# Designing a minibinder against TsaE

The target is the bacterial tRNA threonylcarbamoyladenosine biosynthesis protein TsaE.

Target sequence: MEPIRSQSPEQTLEIAGQLAQQYPKALVLLHGGLGAGKTLFARGFARGLNIDGHVSSPSYTLMNEYRSGGRSLFHLDLYRVNCFEEVIDIGLFEILQTGNPCLVEWAERGAELQKMPHLEVCIEQPDPEAEFDRLISWTWKEP

Starting binder sequence: SSEDERLLEEARELFRRAIRENFEDAVPIFYEIYKDFIDKLSPEGRERFRELVREAAREKEAARR

Folding the sequences together gives this model.
């Protein structure tokens, strides 16, 4: 996929919101380094689904659920996860069965997730001196 | 219940077969098994089934070695 350039936090929110409208029920695997904007992307995704609420990194809680109007967005952070059993313990299969979208930060730590149908999203900062400059790319995968 | 016990034993065999015969794709198969069984079980059986899924995840990791 050709990356799309974002030059501001608002552009990142808009891109994420458009993806939420295209993939409103997807398991979404977010890749990007520390500070790349994965949580900002999650906020835009929630906004695209009309889910109001404070979207913050779930690195402490492992999982947050944002609810509005009968919709939910699940938001997982696998940074501290050591094995796939822990992903099961969070409730992955229960979440997937609801049919609600699920955003996963640090998904590379749960490599088995890449075997599930998912939207793969990569967020890169191509110039570290351009504080808000990002390249965002995505691919729908059915392995 | 005896129905729960039957279903749990069937699910256990399916999880083990997935690991044995389809190791690289076992996790998507675990999810298909989950979908097939979870709604057929009593609330008590569902809790036992969730533990069975965790056990399958552990067995898969152990088999990687």
């Amino acid at each position: 996929m050709e990356p799309i350039r974002s030059q501001s936090p608002e552009q990142t929110l808009e891109i994420a919101g458009q993806l939420a409208q295209q993939y409103p029920k997807a398991l979404v695997l977010l890749h990007g380094g520390l500070g790349a904007g994965k949580t900002l992307f999650a906020r835009g995704f929630a906004r695209g689904l009309n889910i109001d609420g404070h979207v913050s990194s779930p690195s402490y809680t492992l999982m947050n659920e944002y609810r509005s109007g009968g919709r939910s967005l699940f938001h997982l952070d696998l940074y501290r996860v050591n094995c796939f059993e822990e992903v099961i313990d969070i409730g992955l299969f229960e979440i997937l069965q609801t049919g609600n979208p699920c955003l996963v930060e640090w998904a590379e730590r749960g490599a088995e997730l890449q075997k599930m149908p998912h939207l793969e999203v990569c967020i890169e900062q191509p110039d570290p001196e351009a504080e808000f400059d990002r390249l965002i790319s995505w691919t729908w995968k059915e392995p | 219940s005896s129905e729960d016990e039957r279903l749990l034993e069937e699910a256990r065999e399916l999880f083990r077969r997935a690991i044995r015969e389809n190791f690289e794709d076992a996790v998507p198969i675990f999810y298909e098994i989950y979908k097939d069984f979870i709604d057929k079980l009593s609330p008590e059986g569902r809790e036992r089934f969730r533990e069975l899924v965790r056990e399958a995840a552990r067995e898969k990791e152990a088999a990687r070695r």

All structures and binding effects here are computed rather than measured, so they may be mistaken.

## 1. Tyr31Trp

The Tyr31Trp mutant, set against the starting design, is predicted to be a stronger binder. On the binder's second helix, Tyr31 rests against target Phe93, Leu96 and Met116 and hydrogen-bonds to the backbone of Leu96 and Gln97. Tryptophan gives up those bonds but keeps the nonpolar contacts and also lies against Gln97. Nearby, binder Val27 reaches target Met116, and binder Phe30 reaches target Phe84. Broad coverage of this greasy patch seems to be worth more than the hydrogen bonds. This mutant becomes the running best.

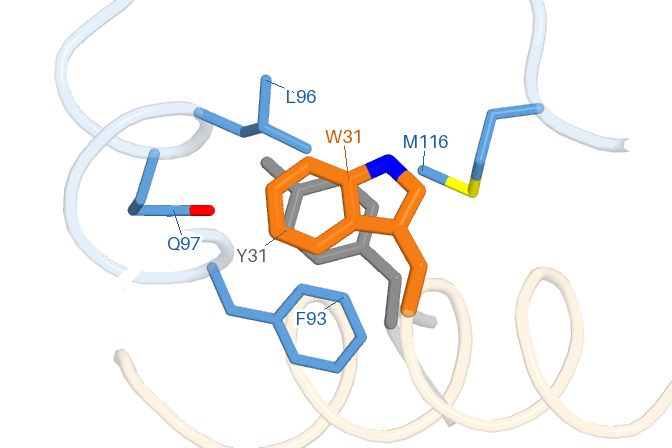
Tyr31Trp, with the old side chain in gray, the new one in orange, and target Phe93, Leu96, Gln97 and Met116 in blue. Here and below, any dashes link polar atoms that lie close in one sampled model; the description keeps to bonds found in a majority of the models.

## 2. Glu24Asp, Val27Ile and Lys35Ala

With Glu24Asp, Val27Ile and Lys35Ala, predicted binding worsens sharply. In the running best, the backbone of loop residue Glu24 hydrogen-bonds to target Lys115, Val27 sits among target Phe84, Glu112 and Met116, and Lys35 only grazes target Gln97. The mutant cannot be placed reliably on the target, so its contacts are unknown. Isoleucine might crowd position 27, but no single replacement can be blamed, and none is kept.

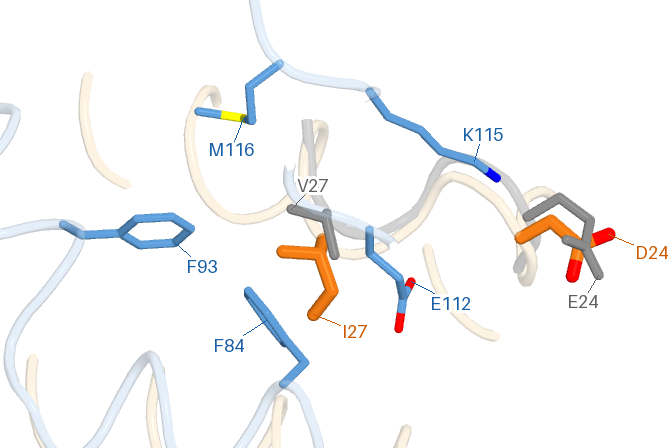
Val27Ile and Glu24Asp, overlaid on the earlier design's pose, with target Phe84, Glu112, Lys115 and Met116.

## 3. Glu61Asp

The Glu61Asp replacement enhances predicted affinity. On the binder's third helix, Glu61 touches target Cys83 and hydrogen-bonds to the backbone of target Phe84, but lies near the like charge of target Glu112. Aspartate, one carbon shorter, fits against both Cys83 and Phe84 and bonds to the target backbone at Phe84 and Glu85. It still has an acidic neighbor, now Glu85, so the gain probably reflects better fit more than relief from repulsion. Asp61 is carried forward.

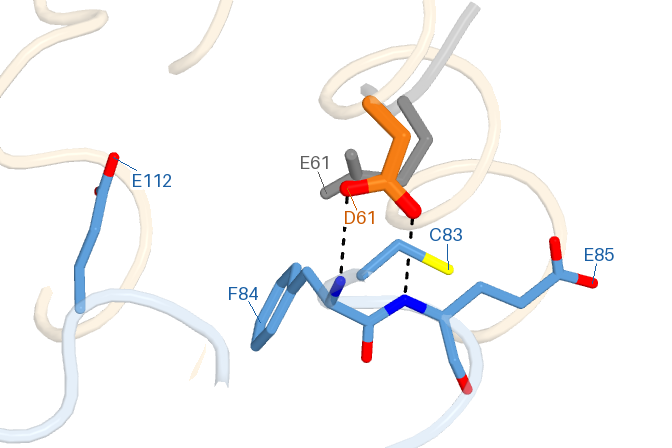
Glu61Asp with target Cys83, Phe84, Glu85 and Glu112.

## 4. Glu24Asp

Computationally, the mutant carrying Glu24Asp alone binds comparably to the running best. This binder loop residue bonds to target Lys115 through its backbone, which shortening the side chain leaves intact. The neighboring binder Asp25 loses its salt bridge to Lys115 at no evident cost. The setback in mutant 2 therefore probably involves its other replacements. The running best keeps Glu24.

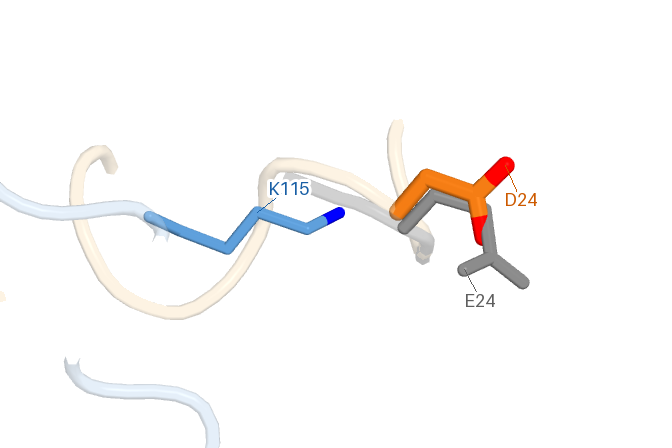
Glu24Asp beside target Lys115.

## 5. Arg54Lys

Modeling suggests that, with Arg54Lys, the binder retains its affinity. From the third helix, either side chain forms a salt bridge with target Asp89. A positive charge on a flexible arm appears sufficient, with no special need for arginine's broad guanidinium group. Arg54 stays.

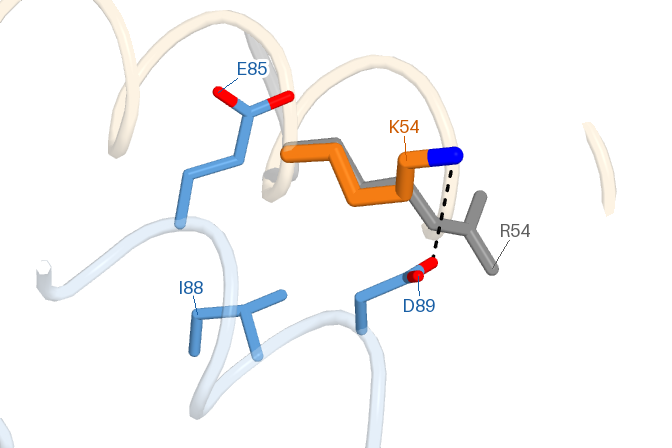
Arg54Lys with target Glu85, Ile88 and Asp89.

## 6. Phe30Ile, Trp31Leu and Arg58Asn

As a result of Phe30Ile, Trp31Leu and Arg58Asn, much predicted affinity is lost. Binder Phe30 and Trp31 together cover target Phe84, Phe93, Leu96 and Met116, while binder Arg58 pairs with target Glu85. No dependable bound structure emerges for the mutant. Smaller aliphatic side chains plausibly cover less than the rings, and asparagine cannot form a salt bridge, but these effects cannot be separated. The running best is unchanged.

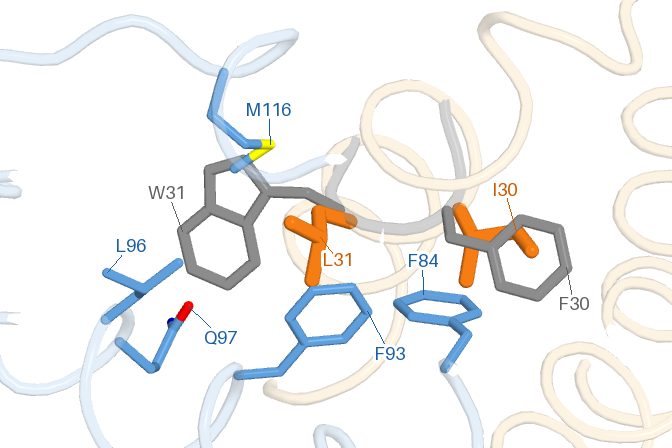
Trp31Leu and Phe30Ile, overlaid on the earlier design's pose, with target Phe84, Phe93, Leu96, Gln97 and Met116.

## 7. Pro28Ala, Phe30Ala and Arg50Pro

The mutant with Pro28Ala, Phe30Ala and Arg50Pro is predicted to be a far weaker binder than the running best. Beforehand, binder Pro28 lies against target Lys115 and Met116, Phe30 against target Phe84 and Phe93, and Arg50 pairs with target Glu94. The mutant's placement is uncertain, leaving only general chemistry as a guide: the alanines remove nonpolar surface, while proline removes a charge and may distort the third helix. All three are discarded.

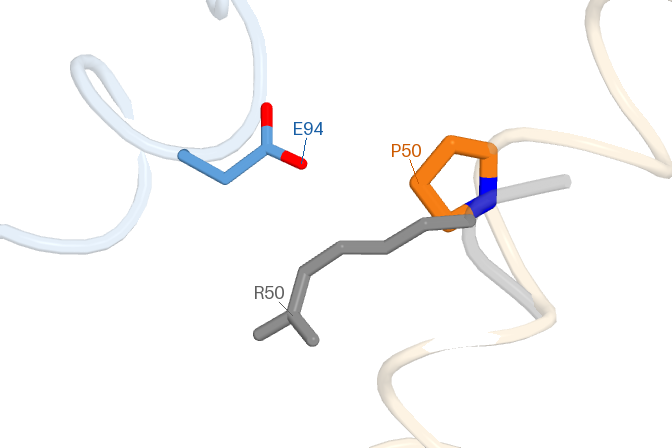
Arg50Pro, overlaid on the earlier design's pose, with target Glu94.

## 8. Ile19Val, Asp25Met and Lys60Tyr

With Ile19Val, Asp25Met and Lys60Tyr, modeled binding improves. Position 19, on the binder's first helix, has no lasting target contact before or after. In the loop, Met25 gives up aspartate's salt bridge and only brushes target Lys115 and Pro143, while binder Glu24 switches from a backbone bond to a salt bridge with Lys115.

On the third helix, Tyr60 loses lysine's pairing with target Glu112 but keeps the contact with target Phe84, which may suit an aromatic partner. Binder Arg64 also gains a hydrogen bond to the backbone of target Gly110. The credit cannot be divided, and all three replacements enter the running best.

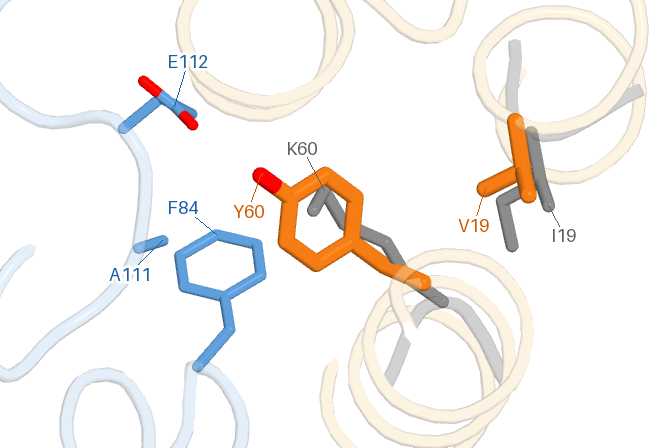
Lys60Tyr and Ile19Val with target Phe84, Ala111 and Glu112.

## 9. Arg50Gln

The Arg50Gln replacement is neutral with respect to predicted affinity. On the binder's third helix, arginine's salt bridge to target Glu94 becomes a hydrogen bond from glutamine. An uncharged polar partner apparently serves this carboxylate about as well. Arg50 remains.

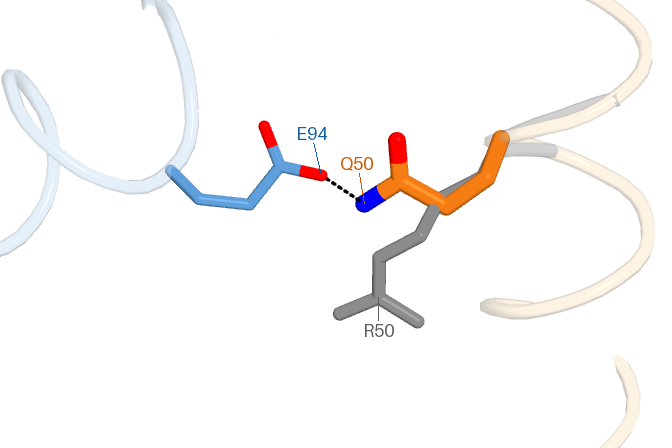
Arg50Gln beside target Glu94.

## 10. Phe30Tyr

Computationally, the binder carrying Phe30Tyr is on a par with the running best. Either ring meets target Phe84 and Phe93, so the added hydroxyl seems to be tolerated. Elsewhere, binder Val27 and Tyr60 pick up contact with target Glu112, and binder Ala57 with target Ile88, while binder Arg64 loses its bond to target Gly110. These shifts bring no net advantage, and Phe30 stays.

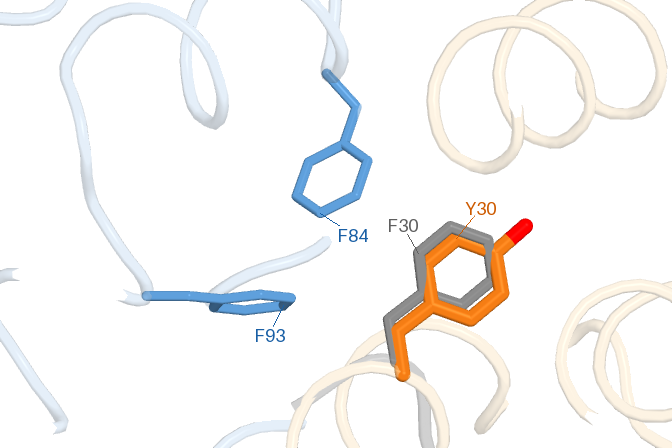
Phe30Tyr with target Phe84 and Phe93.

## 11. Tyr34Met

Modeling suggests that, with Tyr34Met, the binder loses affinity. From the second helix, Tyr34 spans target Phe93, Glu94 and Gln97, whereas methionine reaches only Phe93. Binder Phe30 and Val53 also lose touch with Phe93, and binder Asp39 no longer hydrogen-bonds to Gln97. The rigid ring may help seat its neighbors in a way a flexible chain cannot. Tyr34 is retained.

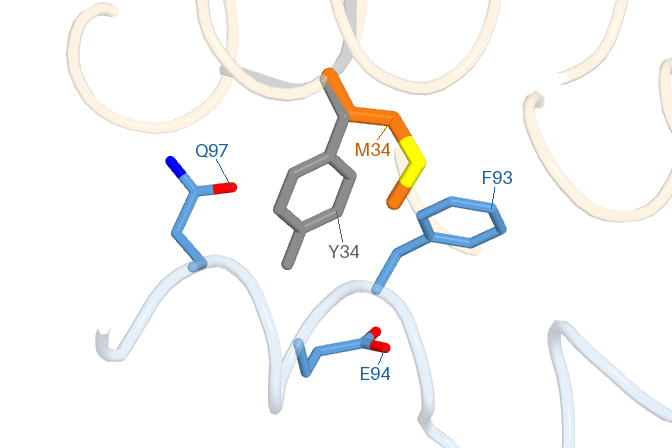
Tyr34Met with target Phe93, Glu94 and Gln97.

## 12. Tyr34Lys, Asp39His and Tyr60Asn

As a result of Tyr34Lys, Asp39His and Tyr60Asn, computed affinity falls steeply. The binder gives up the rings facing target Phe93 and Phe84 from positions 34 and 60, along with the aspartate that bonds to target Gln97. The model settles on no trustworthy arrangement. A cost at position 34 would agree with mutant 11, though the other replacements may contribute. None is adopted.

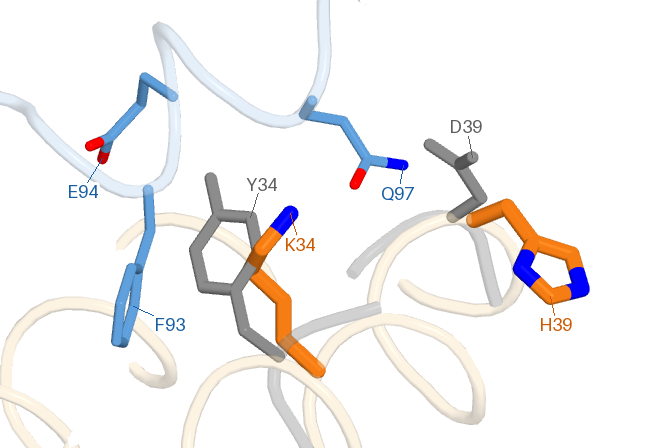
Tyr34Lys and Asp39His, overlaid on the earlier design's pose, with target Phe93, Glu94 and Gln97.

## 13. Val53Tyr

The Val53Tyr mutant, set against the running best, is expected to be a weaker binder. Val53, on the binder's third helix, nestles against target Ile88 and Phe93. Tyrosine keeps Ile88 and adds a hydrogen bond to target Glu94, but loses Phe93, and the bond from binder Asp39 to target Gln97 disappears. The site seems to prefer a compact nonpolar group, and Val53 stays.

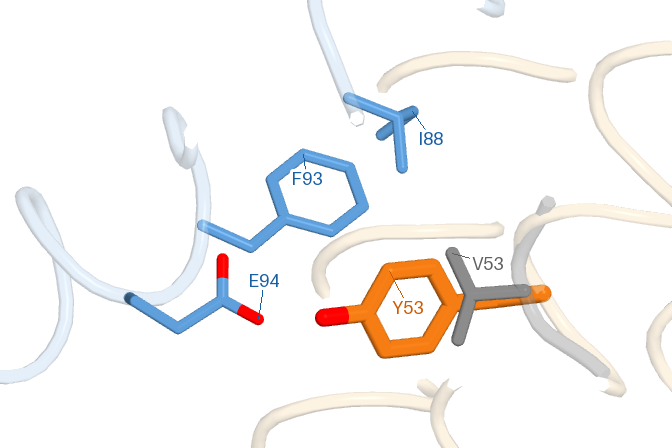
Val53Tyr with target Ile88, Phe93 and Glu94.

## 14. Ala57Lys, Arg58Lys and Asp61Ala

With Ala57Lys, Arg58Lys and Asp61Ala, predicted binding worsens greatly. In the running best, Ala57 sits against target Phe84 and Glu85, Arg58 pairs with that glutamate, and Asp61 bonds to the backbone of both target residues. The mutant's contacts cannot be read with confidence. Lysine may be too bulky at position 57, and an alanine side chain cannot make aspartate's bonds, but neither effect is isolated. The mutant is set aside.

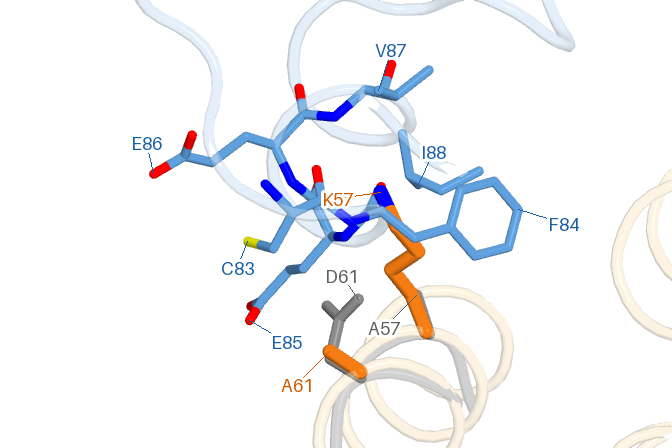
Ala57Lys and Asp61Ala, overlaid on the earlier design's pose, with target Cys83 through Ile88.

## 15. Tyr34Arg

The Tyr34Arg replacement reduces predicted affinity. Arginine still touches target Phe93 and Glu94 and adds a salt bridge to the latter, but both it and binder Asp39 lose contact with target Gln97. Binder Arg64 trades its bond to target Gly110 for a salt bridge with target Glu112. Taken with the methionine mutant, this suggests that tyrosine's broad fit matters more than a new charge pair. Tyr34 again stays.

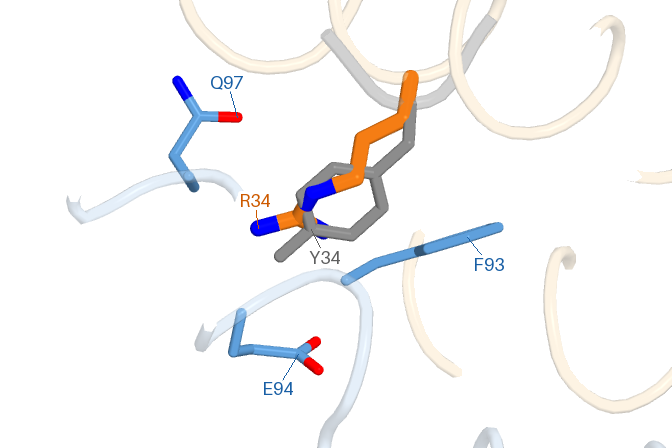
Tyr34Arg with target Phe93, Glu94 and Gln97.

## 16. Arg50His

Computationally, the mutant carrying Arg50His binds comparably to the running best. In place of arginine's salt bridge, histidine leans on target Glu94 and hydrogen-bonds to it. As with glutamine, a polar contact appears to be enough. The running best keeps Arg50.

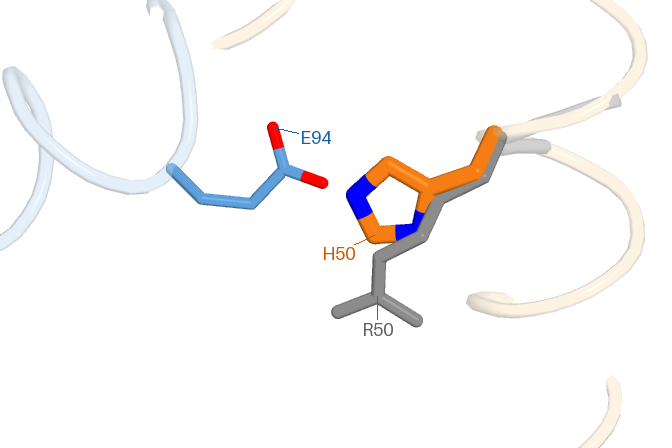
Arg50His beside target Glu94.

## 17. Met25Asp, Val27Leu and Trp31Phe

Modeling suggests that, with Met25Asp, Val27Leu and Trp31Phe, the binder loses a great deal of affinity. Binder Asp25 takes back the salt bridge to target Lys115 from binder Glu24. Leu27 keeps valine's contacts and adds target Phe93, Glu112 and Leu113, while Phe31 touches the same target residues as tryptophan. Binder Arg64 loses its bond to target Gly110.

These contacts do not explain so large a drop. Crowding at position 27 or a smaller ring at 31 could matter, but neither is tested alone. The replacements are dropped.

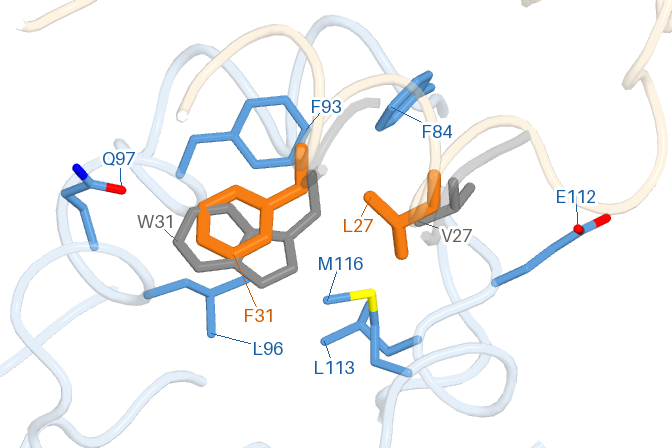
Val27Leu and Trp31Phe with target Phe84, Phe93, Leu96, Gln97, Glu112, Leu113 and Met116.

## 18. Glu24Gln, Asp39Gly and Arg54Lys

As a result of Glu24Gln, Asp39Gly and Arg54Lys, predicted affinity is neither gained nor lost. Binder Gln24 holds target Lys115 by a backbone hydrogen bond instead of a salt bridge, Gly39 lets go of target Gln97, and Lys54 preserves the pairing with target Asp89. The Asp39 bond thus looks dispensable, and its loss is unlikely to explain mutants 11, 13 and 15 by itself. The running best stands.

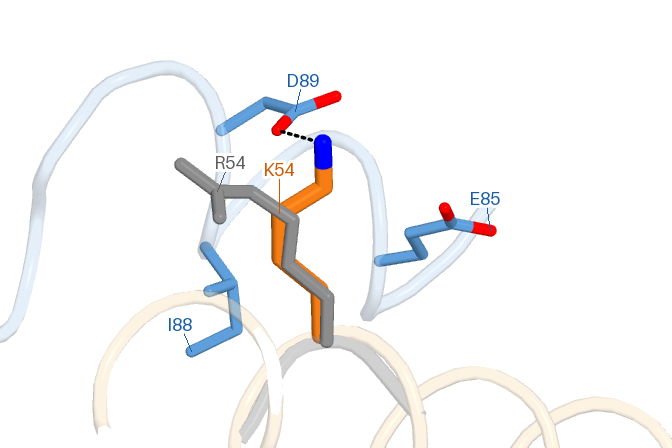
Arg54Lys with target Glu85, Ile88 and Asp89.

## The best design and what TsaE favors

The best design overall is mutant 8, which carries Ile19Val, Asp25Met, Tyr31Trp, Lys60Tyr and Glu61Asp. It is predicted to bind far better than the starting design, and its interface is modeled with confidence.

Final sequence: SSEDERLLEEARELFRRAVRENFEMAVPIFWEIYKDFIDKLSPEGRERFRELVREAAREYDAARR

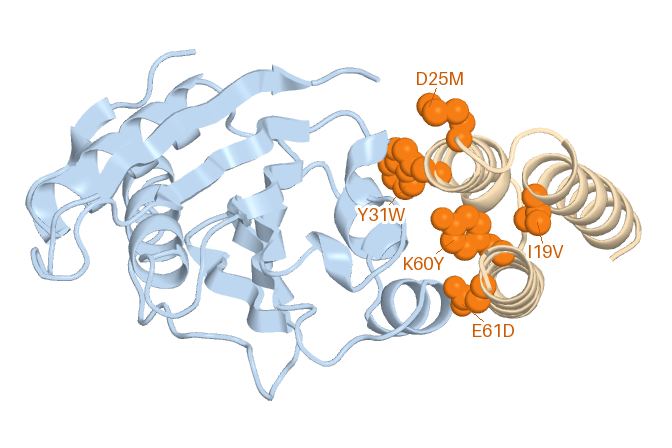
The final complex, with the target in pale blue, the binder in pale orange, and side chains that differ from the start as orange spheres.

The predictions favor a binder that covers the nonpolar surface formed by target Phe84, Ile88, Phe93, Leu96 and Met116. On the binder's second helix, this means tryptophan at 31, tyrosine at 34, and phenylalanine or tyrosine at 30, with Val27 and Pro28 alongside. On the third helix, they favor compact valine at 53 and a short aspartate at 61 that bonds to the target backbone. Binder Ala57 and Tyr60 also meet target Phe84, although their individual worth is untested.

The surrounding polar positions look more forgiving. Binder position 50 accepts arginine, glutamine or histidine opposite target Glu94, and position 54 accepts arginine or lysine opposite target Asp89. Binder positions 24 and 39 also tolerate change.

The predictions disfavor trading the ring at binder position 34 for a flexible chain or putting a bulky ring at 53, even when a new polar bond results. They also disfavor the combinations that shrink interface aromatics, enlarge Val27 or Ala57, or put proline in the third helix, though each replacement's share in those losses remains unknown.